A lone tryptophan sat in a loop at the tail end of our target, an archaeal DUF1284 domain-containing protein. Beside it ran a largely helical surface, where hydrophobic side chains mingled with charged and polar ones. The binder was an antibody Fv. All structures and binding effects here came from computation rather than measurement.

Target: MEKKLSKYEIELRPHHVLRYINYIKNPKANHFAEFRKIKGDFHSDKLVKHWINTLKSLFENPKLRFKYVQGIDSICKKCEHNKECHDKDHEYYKIVKKADKDAIKNILELEFGKVYTAKFLWELFRRKGWL

Starting binder: VH: DVQLQESGPSLVKPSQTLSLTCSVTGDSLSEGFLSWIRKFPGNRLEYMGYVFFFAFMYYNPSLKSRISITRDTSKNQYYLDLNSVTTEDTATYYCANPGFDYWGQGTLVTVSA VL: DIVLTQSPATLSVTPGNSVSLSCRASQSVDTAVHWYQQKSHESPRLLIKAASQLESGIPSRFSGSGSGTDFTLSINSVETEDFGMYFCQQKYNGKRTFGGGTKLEIK

Folding the sequences together gives this model.
């Protein structure tokens, strides 16, 4: 029984994907400075590595399946600030919720809950001129 | 409803940096991404780029080395910096929301010695 | 690079008549074409999204059609308020290129 079948559904918030695109285009820039300012704390090196590895696997595995979600995604499950991002009364909740809705509708032009392949996403990014 | 307003200098000398501000008011666009577009004399429009949360941005490749689009979340303001301008950068500059259904009034910037 | 060619450059029409404005892309952009109106001293106004989707608040005399490389904006029974510039824009890639525009003027 192949392990790949159990790993094919990754859940992702749109801004986690867009941040990774910036990271691979400009790896020397401090891509987390704005994020830390919004959240008020550092993300641990462990969380940053988890974010990188999760997104890297998407770009290395053409048949990997994923969907966009509005709530807790595969990266949020290991985030120190998970409660703040998903607490409806927290300032960061409103910011990120709006950011993800804008990103999916107007930047990615895709849908929450729909399953995509990694290959589809690569072709979309090339067409948009991001990679 | 959302209102967008550009502000900044109307005259800039060649080789200087053009710096503009877009101020956003209203309930549905206080947080998100914003685009800059310019219209040249002769009515040609050019999409310049956008900035989004978490330092995500896109710049038109023709402007990539000269353009910077940033934001200040505390002021709900977005900024355009265009370095090393020439007379060919004379245009009316607009900011627009993600759906392009709201545009600022535009501000004419003349680049002249 | 995707080039959008609008024709004609100027279109003269008597109010009450119908017109069609052309936008031709140098390569397929699927249905990712938007249409804008810009009157003198005004900001651009979105009319049509995704080739054929009429924007809320735009009069039904406006319609859009096309896919691939050939796109048309149609105005049935032109009114005096419709005169001005019309632009197409592709959103197929990140450059989001505009066409050169068509000026609609009174005959």

Numbering runs sequentially along each chain. Binder residues are marked VH or VL, and unmarked residues belong to the target.

At the start, the aromatic CDR-H2 loop lay across Leu18, Ile21, Ala99, Ile107 and that tryptophan, Trp130. CDR-H3 touched Asn106, while CDR-L3 reached Asn106, Glu109, Arg127 and Lys128. This design was the first lead.

## VH A55L and VL Y92F

With VH A55L and VL Y92F together, predicted binding went down. VH Ala55 in CDR-H2 had made a backbone hydrogen bond to Asn22, and VL Tyr92 in CDR-L3 had rested against Arg127, bonding through its backbone. The variant could not be placed reliably on the target, so neither the added bulk nor the missing hydroxyl could be singled out.

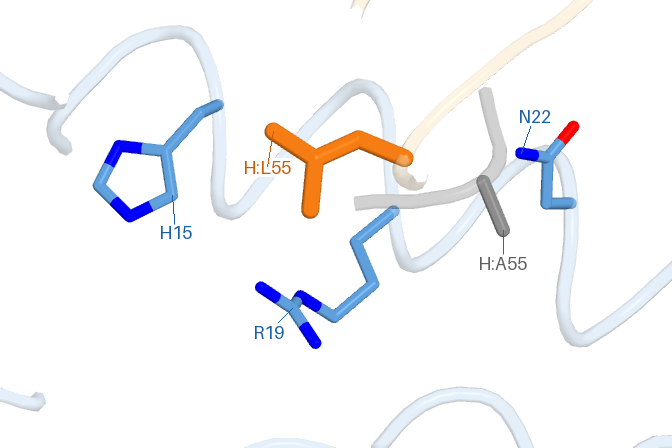
VH A55L near target His15, Arg19 and Asn22, with the old side chain in gray, the new one in orange and target residues in blue. Dashes in these pictures mark polar contacts in a single prediction; only those that persist from model to model count as bonds in the text.

## VL A32S

By the model's reckoning, VL A32S made a stronger binder. The CDR-L1 alanine had no lasting contact, whereas serine hydrogen-bonded to Glu109. A small hydroxyl probably suited the carboxylate without crowding it. VH Phe54 also picked up Leu18, and this variant became the current lead.

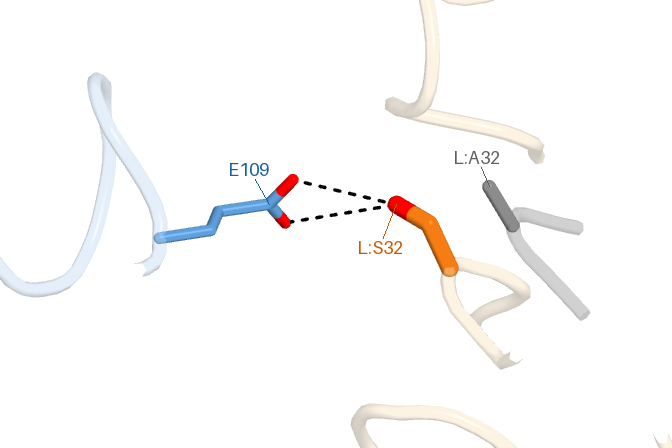
VL A32S beside target Glu109.

## VH G99L and VL Y92E

Pairing VH G99L with VL Y92E was predicted to be highly detrimental. VH Gly99 in CDR-H3 had only grazed Asn106, while VL Tyr92 had lain against Arg127. Glutamate might seem a natural partner for arginine, but no dependable binding geometry emerged, and either mutation could have been responsible.

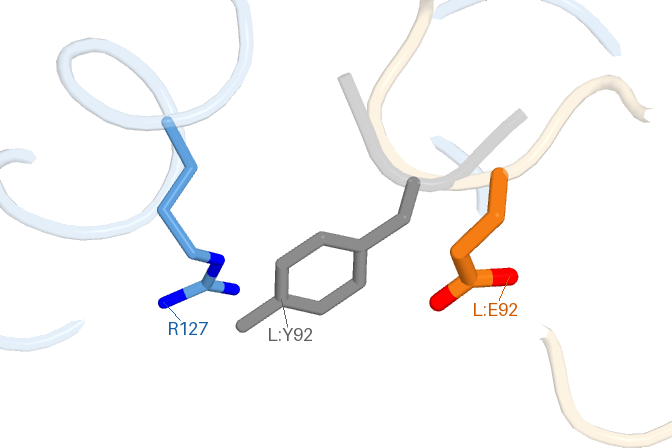
VL Y92E beside target Arg127.

## VH A55D

Given VH A55D, the binder was expected to bind about as well as the current lead. Both alanine and aspartate only brushed Asn22, so the new charge had little to engage. Elsewhere, VH Phe56 lost Asn22, and VH Glu31 came close to the similarly charged Asp102. The lead stayed unchanged.

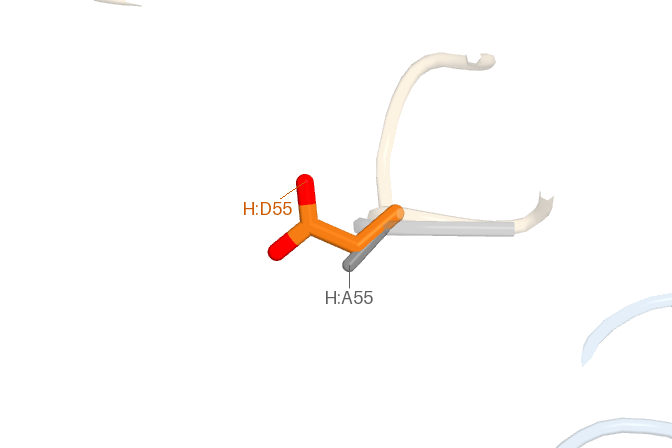
VH A55D, with no target residue close enough to draw.

## VL R96K

The computed effect of VL R96K was unfavorable. The CDR-L3 arginine had hydrogen-bonded to the backbone of Asn106, but lysine found no stable partner, and the bond from VL Ser32 to Glu109 went too. Keeping the positive charge was apparently not enough.

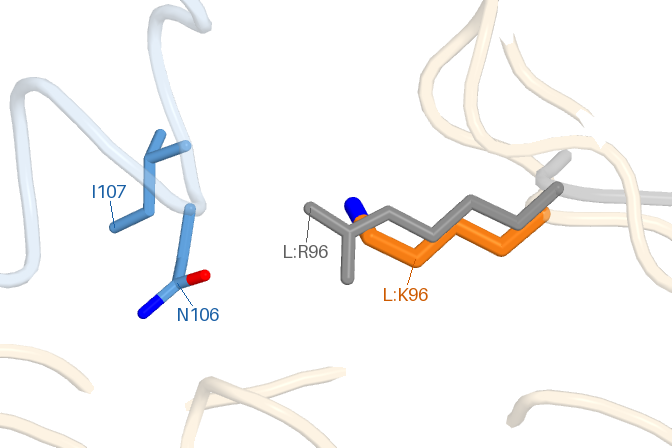
VL R96K near target Asn106 and Ile107.

## VH E31S and VH A55D

When VH E31S joined VH A55D, predicted binding went up. VH Glu31 in CDR-H1 had hovered by Lys98 and Asp102, whereas serine made no steady contact. VH Asp55 still only brushed Asn22, and VH Phe56 traded Asn22 for Ile107.

Since VH A55D alone had been neutral, the gain probably came from VH E31S or the combination, perhaps by removing a negative charge near Asp102. Both mutations were carried forward.

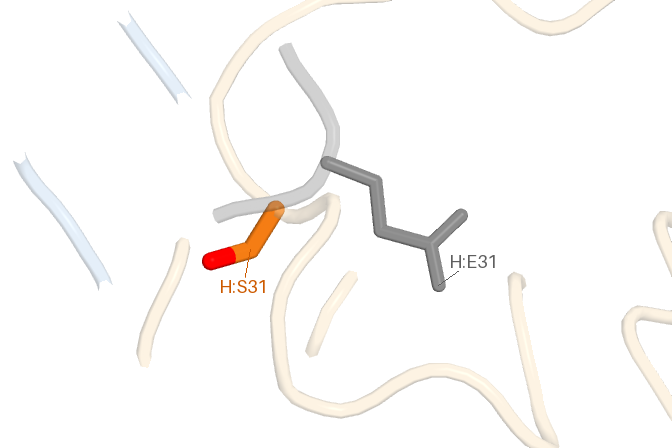
VH E31S, with the old binder laid onto the new pose and no target residue close enough to draw.

## VL R96H

The model rated VL R96H about level with the current lead. Histidine lost arginine's bond to the Asn106 backbone, and VH Phe52 and VH Phe56 slipped off Ile107. However, VH Tyr50 gained a hydrogen bond to Trp130 and VH Phe54 regained Leu18, which may have compensated. Arginine was retained.

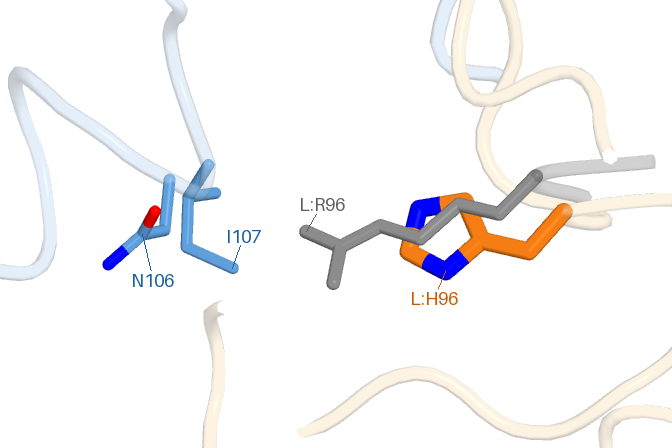
VL R96H near target Asn106 and Ile107.

## VH G99V

VH G99V was likely beneficial for binding. Where glycine had skimmed Asn106, valine packed against Asp102. VH Phe52 also reached Asp102, and VL Arg96 added a hydrogen bond to Asn106. The compact, branched side chain plausibly filled spare room beside the helix, and the variant took over as lead.

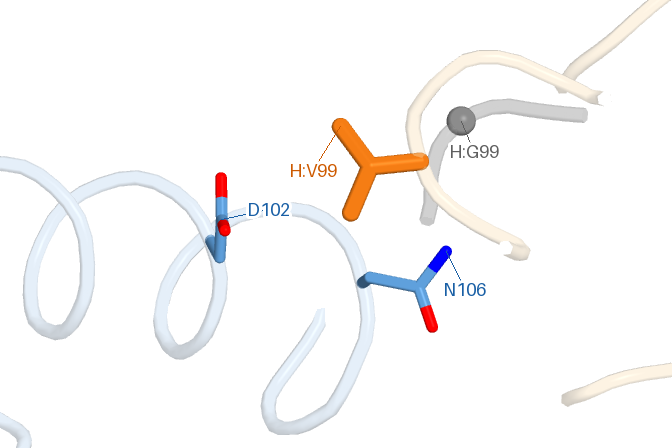
VH G99V beside target Asp102 and Asn106.

## VH F33W

With VH F33W, the binder was expected to bind far worse. Tryptophan in this CDR-H1 position touched Asn106 and Ile107 just as phenylalanine had, but its neighbors suffered. VH Tyr50 left Ile107, VL Ser32 lost its bond to Glu109, and VL Arg96 lost its newly gained bond to Asn106. The larger ring may have wedged the surfaces apart.

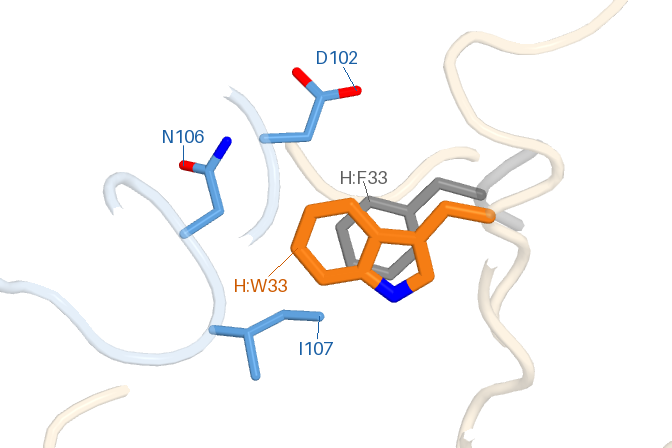
VH F33W among target Asp102, Asn106 and Ile107.

## VH F56L

The predicted effect of VH F56L was strongly unfavorable. The CDR-H2 phenylalanine had spanned Leu18, Ile21, Ile107 and Trp130, while leucine reached only Leu18 and Ile21. Nearby aromatic residues lost packing too, despite a new bond from VH Tyr50 to Trp130. This hydrophobic patch seemed to need the breadth of a ring.

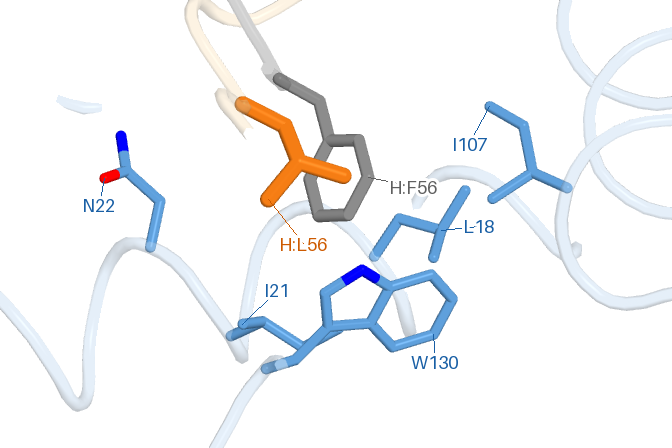
VH F56L among target Leu18, Ile21, Asn22, Ile107 and Trp130.

## VH P98Y

VH P98Y sent computed binding sharply down. The CDR-H3 proline's backbone had hydrogen-bonded to Asn106, and tyrosine merely leaned on that residue. VH Phe33 lost Asn106, VH Val99 lost Asp102, and VL Ser32 lost Glu109. Proline's rigidity and small size had probably kept the loop well seated.

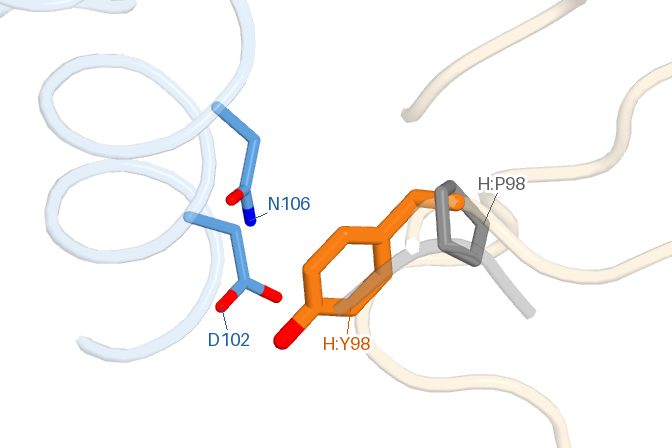
VH P98Y near target Asp102 and Asn106.

## VH F100Y

In the model, VH F100Y bound more strongly than the current lead. The CDR-H3 phenylalanine had scarcely reached Lys98, but tyrosine both packed against it and hydrogen-bonded to it. A ring tipped with a hydroxyl can suit lysine's greasy stem and polar end alike. This variant became the lead.

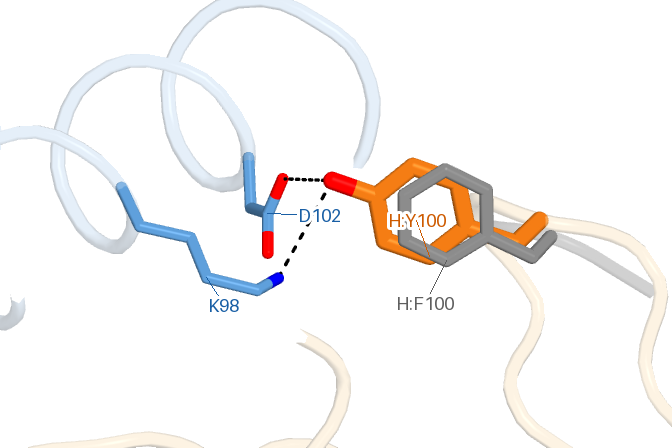
VH F100Y near target Lys98 and Asp102.

## VH F53L

VH F53L was predicted to be detrimental. Phenylalanine had covered Ile95 and Ala99 from CDR-H2, whereas leucine kept Ala99 but swapped Ile95 for His15. VH Phe52 lost Asp102, and VH Phe54 lost Val96 and Ala99. A new bond from VH Ser31 to Asp102 apparently could not make up for the poorer packing.

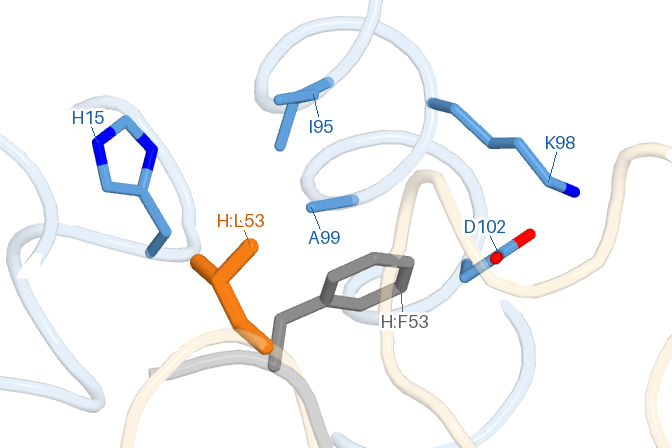
VH F53L among target His15, Ile95, Lys98, Ala99 and Asp102.

## VL R96F

Given VL R96F, the binder would likely bind much worse. Arginine had been hydrogen-bonding to Asn106, including its backbone, while phenylalanine hardly touched it. The backbone link between VL Gly94 and Lys128 also vanished. A nonpolar ring seemed ill suited here, although the tolerance of histidine in an earlier lead suggested that arginine was not the only option.

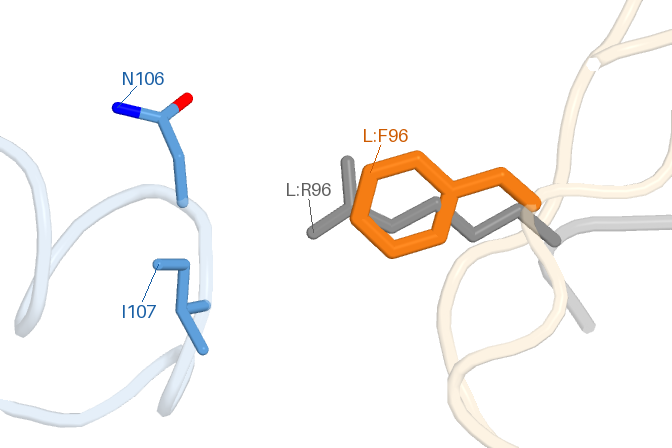
VL R96F near target Asn106 and Ile107.

## VL Y92H

The modelled effect of VL Y92H was unfavorable. Histidine kept neither tyrosine's packing on Arg127 nor its backbone bond, although VL Asn93 moved against that arginine. VL Ser32 lost Glu109, and VH Val99 lost Asp102. The smaller ring probably made a poorer shelf for Arg127.

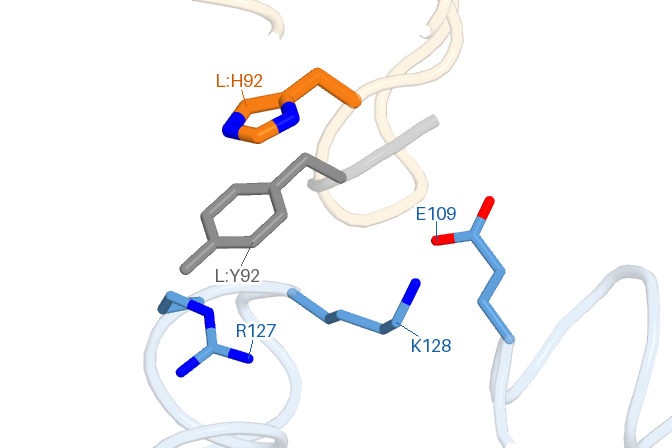
VL Y92H near target Glu109, Arg127 and Lys128.

## VH F54A

With VH F54A, predicted binding fell steeply. The CDR-H2 phenylalanine had nestled among His15, Arg19, Glu34, Val96 and Ala99, with its backbone bonded to Asn22. Alanine held none of these, and VH Tyr100 lost its bond to Lys98. The ring appeared to be an anchor that a methyl group could not replace.

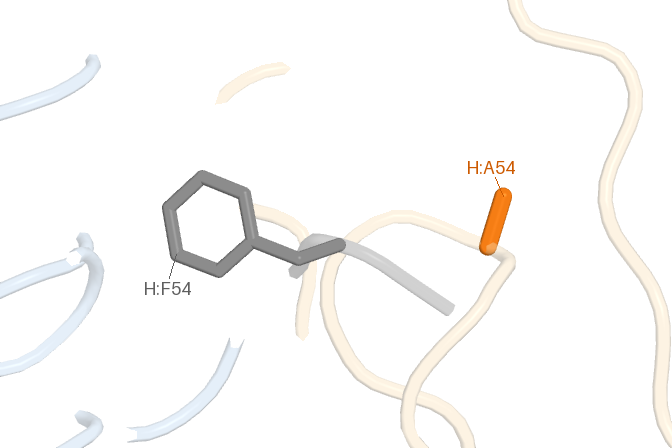
VH F54A, with the old binder laid onto the new pose and no target residue close enough to draw.

## What the predictions favored

The best design overall was the VH F100Y variant, which also carried VH E31S, VH A55D, VH G99V and VL A32S. Its interface was modelled with confidence, and its predicted binding was far better than that of the starting design.

Final binder: VH: DVQLQESGPSLVKPSQTLSLTCSVTGDSLSSGFLSWIRKFPGNRLEYMGYVFFFDFMYYNPSLKSRISITRDTSKNQYYLDLNSVTTEDTATYYCANPVYDYWGQGTLVTVSA VL: DIVLTQSPATLSVTPGNSVSLSCRASQSVDTSVHWYQQKSHESPRLLIKAASQLESGIPSRFSGSGSGTDFTLSINSVETEDFGMYFCQQKYNGKRTFGGGTKLEIK

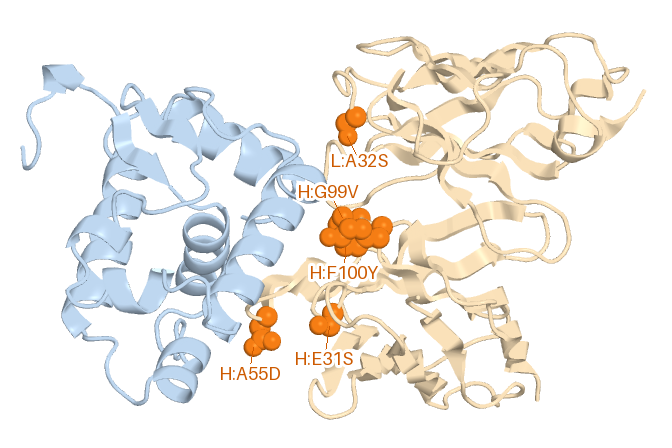
The final complex, with the target in pale blue, the binder in pale orange and side chains that differ from the start as orange spheres.

The predictions favored an aromatic core in CDR-H2: VH Phe53 on Ile95 and Ala99, VH Phe54 between His15, Arg19 and Val96, and VH Phe56 reaching from Leu18 to Trp130. VH Phe52 and VH Tyr58 added packing but were never varied. Around Asp102 and Asn106, the preference was for a close fit, with VH Phe33, VH Pro98 and VH Val99.

At the polar edges, the model preferred hydroxyls, with VL Ser32 facing Glu109 and VH Tyr100 facing Lys98. It also favored VL Tyr92 against Arg127 and VL Arg96 at Asn106, where histidine was tolerated in an earlier lead.

The changes it disfavored were shrinking the CDR-H2 rings, enlarging VH Phe33 or VH Pro98, putting histidine in place of VL Tyr92, and replacing VL Arg96 with lysine or phenylalanine. More tentatively, an acidic side chain near the target's Asp102 also looked worth avoiding.